The target is an Hpt domain-containing protein from Arthrobacter.

Target sequence: MRKPHIGKPPLVSWTVQSTLRDDVADPAGYTSFIRTYTEMWPGRYGRLAHSIRVNDWDQAMDAALSLRSSSEMLGAVNLARLALAVEQAIRSRRLHAAGMLLPGLKSCGEDTMSVLLRGSKPAGQQHAGNRA

Starting minibinder: NLLEEYEELEKEFKEAKKKGAPESVFIALRKKYWKLFPAYKNGIGVEDLTEEDIKEVTQIQMYLVLQA

Co-folded model of the target and the binder:
């Protein structure tokens, strides 16, 4: 098993997370924000999936853009990229294309929230995507 | 300036919540946020911000992210 140096690209950028932590005055505030954000994931995904299913394009665009923007703020690079792909499909009114992206988005989001939670704990920093 | 835009958006969100505004109002407010954050990530309007301004913008961004 060896190979590629990109065998496990980080789901979350440590550089972005470190900057976010530095810009928050209170470490407990950062931890509370991460916990609240990760708890919101089922609702964020559910609103996106429902709005696509019922062709509510205003809600679908709102949900996709909200997901992409928050993912970019937290350094969730893969989730942001998938959210952008869904956003583009919604903008083009392509229901099937947007729907086909959702299972991968859901899986990526779940993995991303787990990484965020582990990375927000004091003891969980041993391979937190720290530089290379 | 960009901090003022974030401050106004935060104020609009808080006022809309206080009044119990309908969902369409929040969708419109989030559209404003969607334009501000990508510009911020790409450095547009950021070079004029002090370190204190950046921290204030960050706090507002954290608030707005949790309003989605």
């Amino acid at each position: 098993m060896r190979k590629p140096h990109i065998g496990k690209p980080p789901l979350v950028s440590w550089t972005v997370q470190s900057t976010l932590r530095d810009d928050v005055a209170d470490p407990a505030g950062y931890t509370s924000f991460i916990r609240t954000y990760t708890e919101m994931w089922p609702g964020r995904y559910g609103r996106l999936a429902h709005s696509i299913r019922v062709n509510d394009w205003d809600q679908a665009m709102d949900a996709a853009l909200s997901l992409r923007s928050s993912s970019e703020m937290l350094g969730a690079v893969n989730l942001a990229r998938l959210a952008l792909a869904v956003e583009q499909a919604i903008r083009s009114r392509r229901l099937h294309a947007a729907g086909m992206l959702l299972p991968g988005l859901k899986s990526c989001g779940e993995d991303t929230m787990s990484v965020l939670l582990r990375g927000s704990k004091p003891a969980g920093q041993q391979h937190a995507g720290n530089r290379a | 300036n960009l901090l003022e835009e974030y401050e106004e958006l935060e104020k609009e969100f808080k006022e809309a919540k206080k009044k119990g505004a309908p969902e369409s109002v929040f969708i419109a407010l989030r559209k404003k946020y969607w334009k501000l954050f990508p510009a911020y990530k790409n450095g547009i309007g950021v070079e004029d911000l002090t370190e204190e301004d950046i921290k204030e913008v960050t706090q507002i961004q954290m608030y707005l992210v949790l309003q989605a």

Every structure and binding outcome here is a computed prediction, not a measurement.

What happens when the binder takes methionine in place of Tyr33, isoleucine in place of Gln59 and glutamate in place of Ala68? Tyr33 grazes target Ser69, Gln59 brushes target Val24 and Ala25, and Ala68 hydrogen-bonds through its backbone to target Arg47.

Prediction: Predicted binding is far weaker, and no reliable bound arrangement emerges. This step cannot separate the effects of the three swaps.

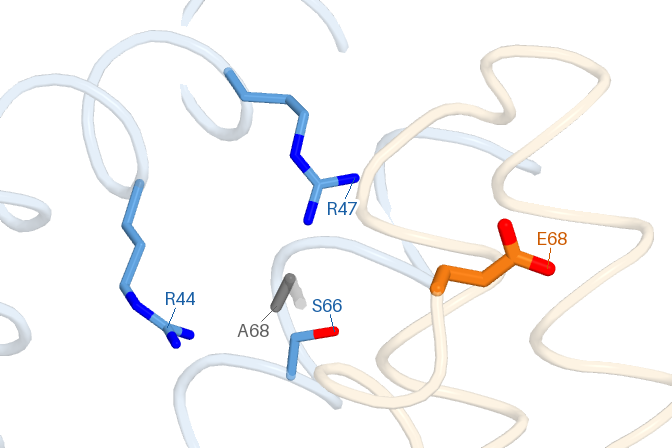
Glutamate (orange) in place of Ala68 (gray), overlaid on the starting pose near target Arg44, Arg47 and Ser66 (blue). Each close-up shows one of several predicted models, with close polar atoms joined by dashes; some don't hold up in repeat predictions, and the text doesn't count them.

What about alanine in place of Leu66, which rests against target Phe33, Thr36, Tyr37 and Met40?

Prediction: The swap is predicted to destabilize the complex greatly, leaving the binder's placement uncertain. Alanine is probably too short to cover this largely hydrophobic patch.

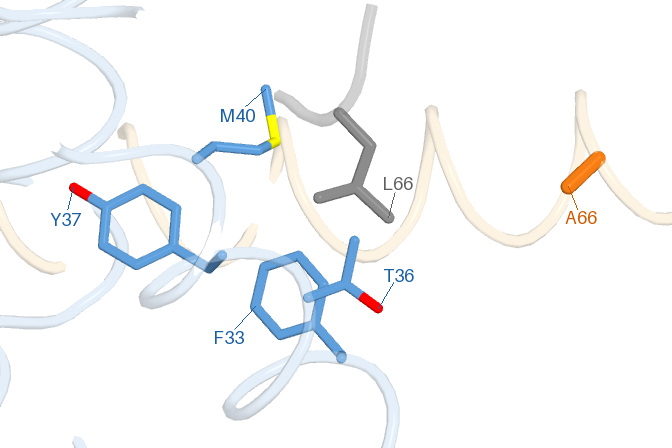
Alanine in place of Leu66, overlaid near target Phe33, Thr36, Tyr37 and Met40.

How does glycine in place of Leu66 fare against the same patch?

Prediction: This binder is also predicted to bind far more weakly, with no dependable pose. Glycine offers no side chain for packing and may loosen the helix too.

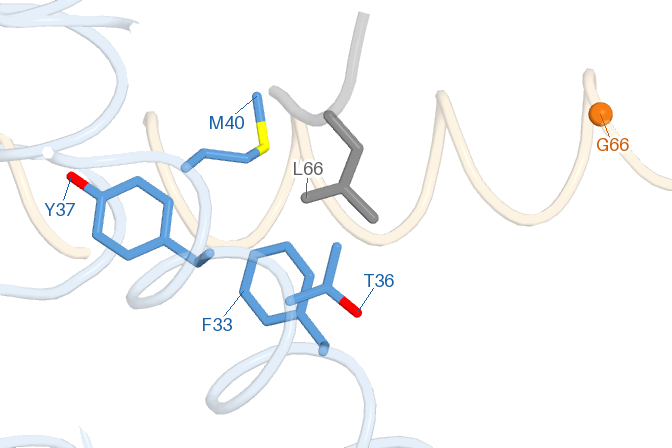
Glycine in place of Leu66, overlaid near target Phe33, Thr36, Tyr37 and Met40.

What follows from isoleucine in place of Met62, a residue of the binder's third helix that touches target Val24 and Phe33?

Prediction: Predicted binding is stronger, and this design becomes the parent, the base for further swaps. Ile62 keeps only the Phe33 contact, and binder Leu66 loses target Tyr37, so the contacts do not explain the gain. A less flexible side chain may cost less to fix in place.

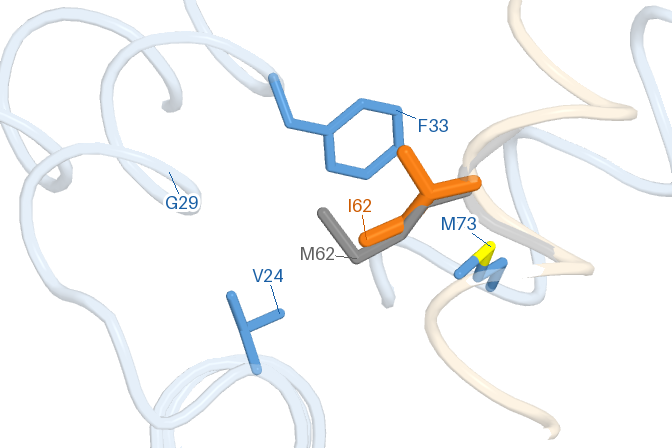
Isoleucine in place of Met62, beside target Val24 and Phe33.

What does methionine in place of Tyr33 do alone? In the parent, this binder tyrosine lightly touches target Ser69 and Met73.

Prediction: The variant is predicted to bind more weakly. Met33 makes no lasting contact, and binder Phe37 loses its packing against target Glu72 and Met73. The tyrosine ring may help position Phe37, one helical turn away.

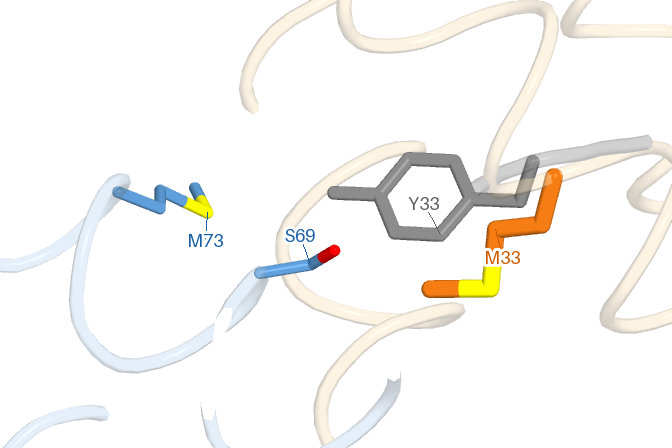
Methionine in place of Tyr33, near target Ser69 and Met73.

How does the parent respond to phenylalanine in place of Lys41 and asparagine in place of Thr58? The old residues lie against target Glu72 and Asp23, respectively.

Prediction: Together they are predicted to destabilize the complex severely, and no clear pose remains. Losing a positive charge beside Glu72 could matter, as could asparagine's poor fit in helices, but neither swap is isolated.

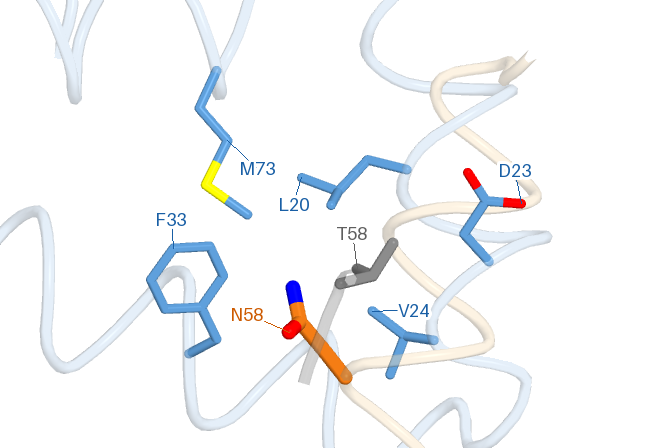
Asparagine in place of Thr58, overlaid near target Asp23 and Val24.

What about valine in place of Lys55, which leans on target Asp23?

Prediction: Predicted binding is much weaker, without a trustworthy model of the complex. Valine lacks the reach and positive charge that probably suit this acidic neighbor.

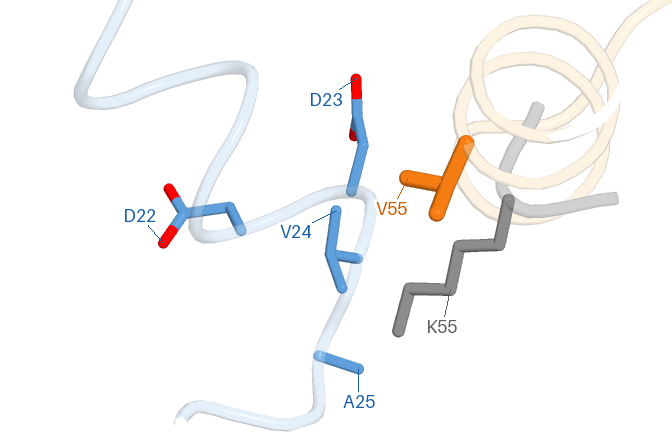
Valine in place of Lys55, overlaid near target Asp22 and Asp23.

What comes of isoleucine in place of Leu66, which now contacts target Phe33 and Thr36?

Prediction: The binder is predicted to bind far more weakly and cannot be placed reliably. These side chains are equal in size and both hydrophobic, which suggests that leucine's shape matters as well as its bulk.

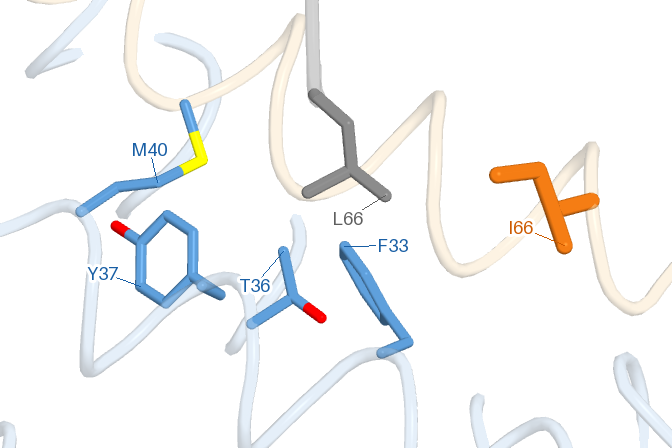
Isoleucine in place of Leu66, overlaid near target Phe33 and Thr36.

What if one step puts methionine in place of Lys31, tyrosine in place of Trp34 and methionine in place of Gln61? Lys31 has no steady partner, Trp34 covers target Leu65, Ser66 and Ser69, and Gln61 meets target Met73.

Prediction: The combination is predicted to stabilize the complex, and all three swaps enter the parent. Met31 nestles against target Met61, Asp62 and Leu65. Tyr34 lies against target Asp62, Leu65 and Ser66, hydrogen-bonding to the Asp62 side chain and the backbones of Asp62 and Ser66. The binder's Met61 keeps the Met73 contact, and its Lys41 gains a salt bridge with target Glu72. Added packing and the tyrosine hydroxyl plausibly help, though no single swap can be credited.

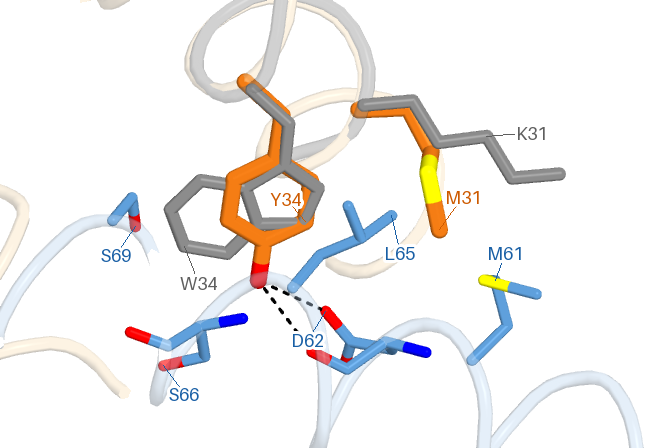
Tyrosine in place of Trp34 and methionine in place of Lys31, with target Met61, Asp62, Leu65 and Ser66.

How does tyrosine in place of Lys55, the neighbor of target Asp23, compare?

Prediction: Predicted binding is far weaker, and the pose is unresolved. With small valine and large tyrosine faring alike, lysine's charge or flexibility seems more important than size.

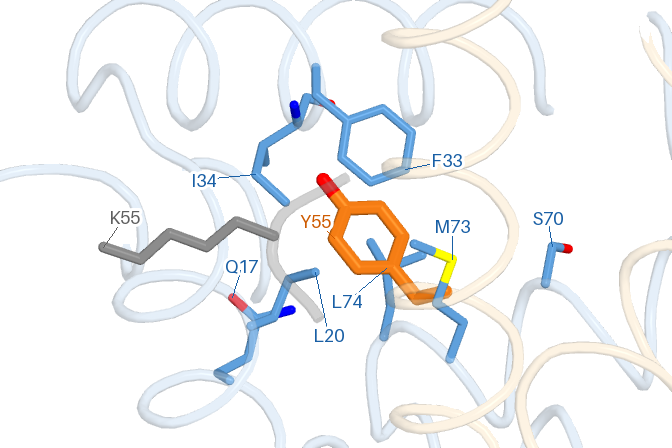
Tyrosine in place of Lys55, overlaid on the parent's pose, with target Leu20, Phe33 and Met73 among the residues drawn.

What about leucine in place of Arg30 with arginine in place of Lys41? Arg30 forms a salt bridge with target Asp62 while sitting near the like-charged target Arg47, and Lys41 pairs with target Glu72.

Prediction: The pair is predicted to destabilize the complex sharply, yielding no convincing arrangement. Leucine cannot form the Asp62 salt bridge, a plausible cause, although the bulkier arginine may contribute.

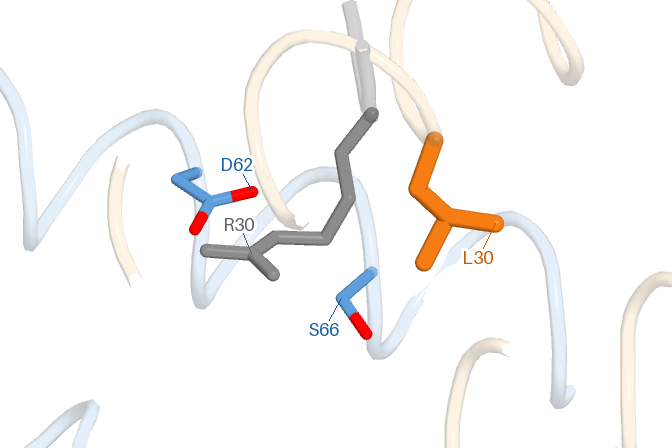
Leucine in place of Arg30, overlaid near target Asp62 and Ser66.

What results from leucine in place of Ile27, leucine in place of Arg30 and histidine in place of Tyr34? All three old residues touch target Asp62.

Prediction: This design is predicted to bind much more weakly. The binder shifts, Leu30 lands on target Phe33, and neither Leu27 nor His34 holds a contact. Binder Met31 and Phe37 lose target Asp62 and Ser69, respectively. Dismantling the network around Asp62 probably removes an anchor.

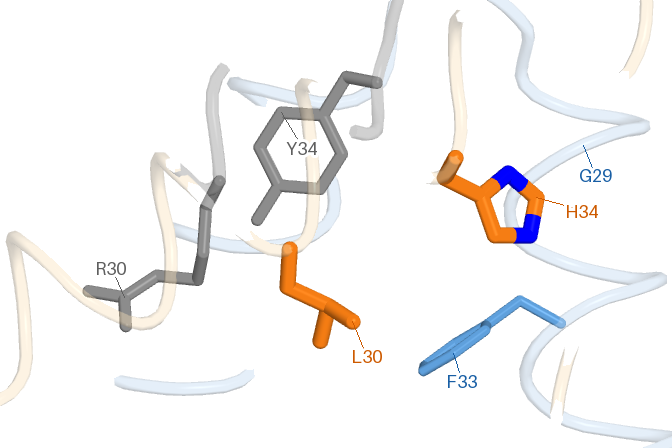
Histidine in place of Tyr34 and leucine in place of Arg30, with the parent overlaid on the new pose near target Gly29 and Phe33.

What does the binder make of glutamate in place of Gln59, which skims target Val24 and Ala25?

Prediction: Predicted binding is far weaker, with no settled pose. The shape hardly changes, so the new negative charge is the likely cause, perhaps repelled by target Asp23.

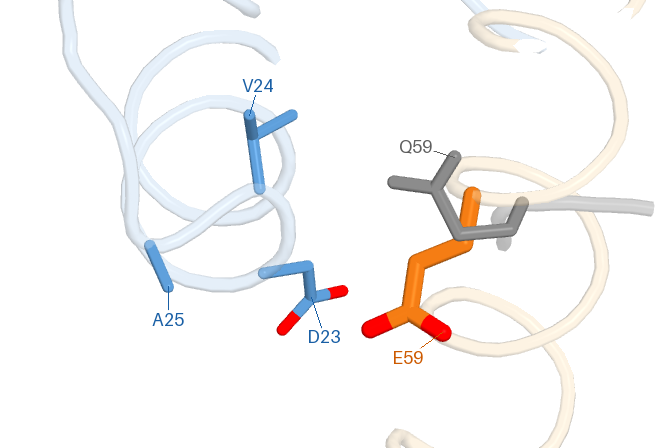
Glutamate in place of Gln59, near target Asp23, Val24 and Ala25.

How about arginine in place of Tyr34, the hydrogen-bonding partner of target Asp62 and Ser66?

Prediction: The swap is predicted to destabilize the complex. Arg34 forms a salt bridge with Asp62 and hydrogen-bonds to both partners, and some contacts appear elsewhere. However, binder Met31, Phe37 and Lys41 each lose packing, so the tyrosine ring may seat this helix better.

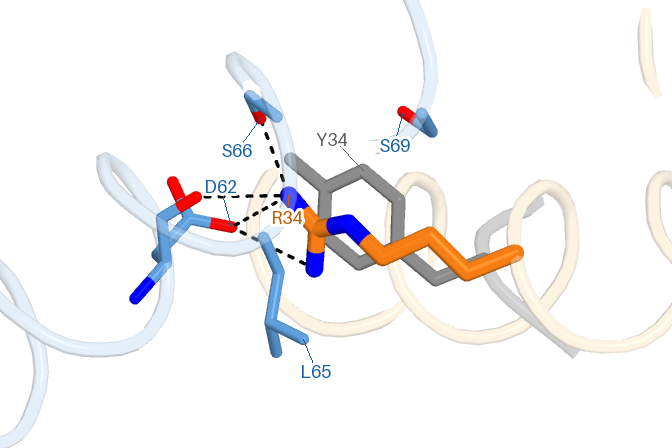
Arginine in place of Tyr34, with target Asp62, Leu65 and Ser66.

What happens with aspartate in place of Pro38 and serine in place of Ala68? Pro38 has no regular contact, and Ala68 only brushes target Met40, Arg44, Arg47 and Ser66.

Prediction: The design is predicted to bind more tightly and becomes the parent. Asp38 forms a salt bridge with target Arg68, despite lying near target Glu72. Ser68 hydrogen-bonds through its backbone to target Arg47 and Ser66, and through its hydroxyl to Ser66. Removing proline may also steady the second helix, but either swap could carry the gain.

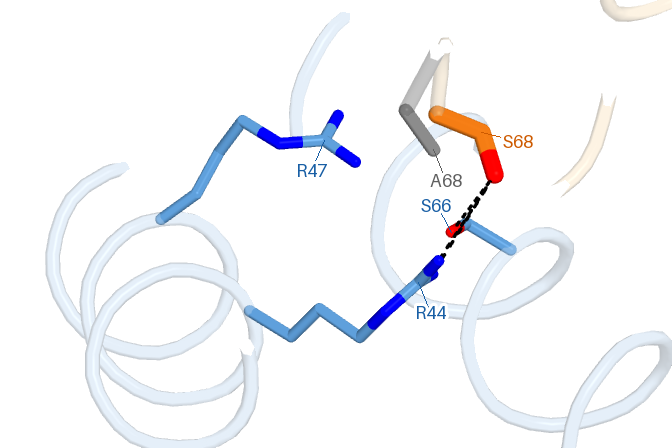
Serine in place of Ala68, with target Arg44, Arg47 and Ser66.

What about serine in place of Gln59, which now hydrogen-bonds to the backbone of target Val24?

Prediction: Predicted binding is about the same, so the parent stays. Ser59 loses that bond, and binder Ser68 loses its backbone bond to target Ser66, suggesting that neither is essential.

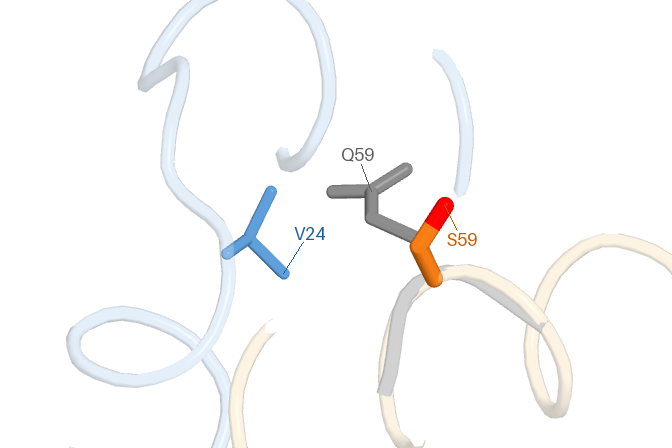
Serine in place of Gln59, near target Val24.

What is the effect of serine in place of Ala21, a binder loop residue with no steady target contact?

Prediction: Predicted binding is much weaker, and the binder finds no reliable position. The contacts do not explain this, though the loop might influence how the helices sit.

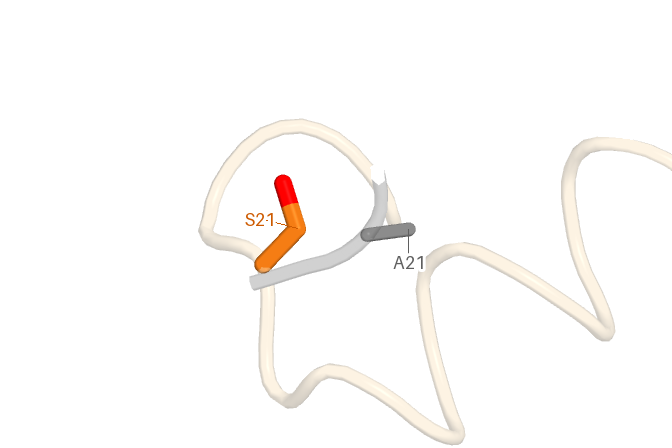
Serine in place of Ala21, overlaid on the parent's pose with no target residue nearby.

What do lysine in place of Glu12 and arginine in place of Glu51 bring? Neither binder glutamate consistently touches the target.

Prediction: Predicted binding is essentially unchanged, and neither swap is kept. Lys12 remains without a partner, while Arg51 forms a salt bridge with target Asp23 and a hydrogen bond to the backbone of target Asp22. Such bonds may barely repay the cost of displacing water.

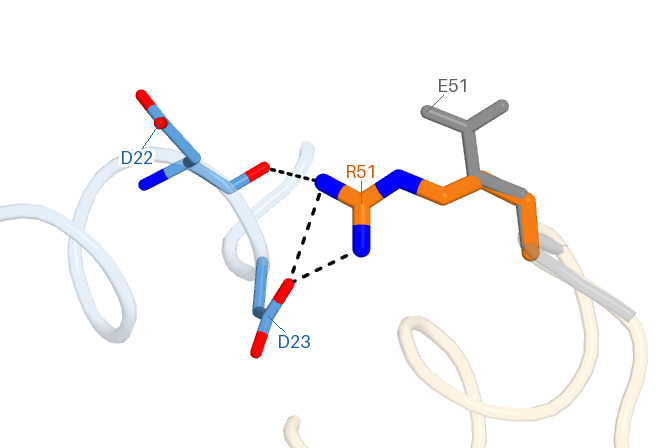
Arginine in place of Glu51, with target Asp22 and Asp23.

The best design carries Met31, Tyr34, Asp38, Met61, Ile62 and Ser68, and is predicted to bind far more tightly than the starting binder, with a confidently modeled interface.

Final sequence: NLLEEYEELEKEFKEAKKKGAPESVFIALRMKYYKLFDAYKNGIGVEDLTEEDIKEVTQIMIYLVLQS

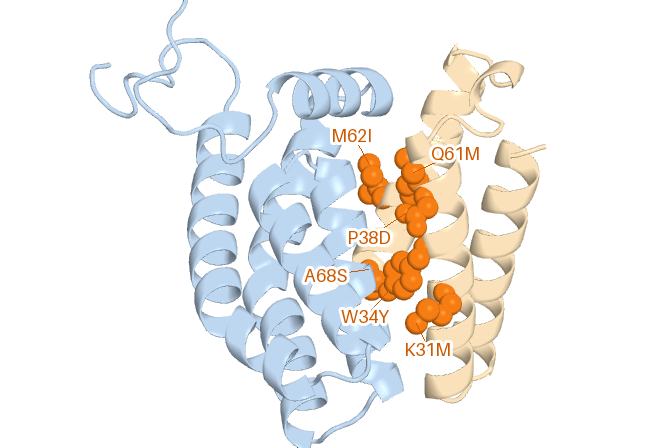
The final complex, with the target pale blue, the binder pale orange and the changed side chains as orange spheres.

For this target, the predictions favor a hydrophobic face on the binder's third helix: Ile62, Val65 and Leu66 around target Phe33, and binder Met61 against target Met73. On the second helix, they favor a positive Arg30, a nonpolar Met31 and a hydrogen-bonding aromatic Tyr34 around target Asp62, with binder Tyr33 apparently supporting the packing of binder Phe37. Complementary polar groups complete the interface, with binder Asp38, Lys41, Lys55 and Ser68 facing target Arg68, Glu72, Asp23 and Ser66, respectively.

The predictions disfavor shrinking or reshaping binder Leu66, putting valine or tyrosine at binder position 55, glutamate at 59 or serine at 21, and stripping away the polar partners of target Asp62.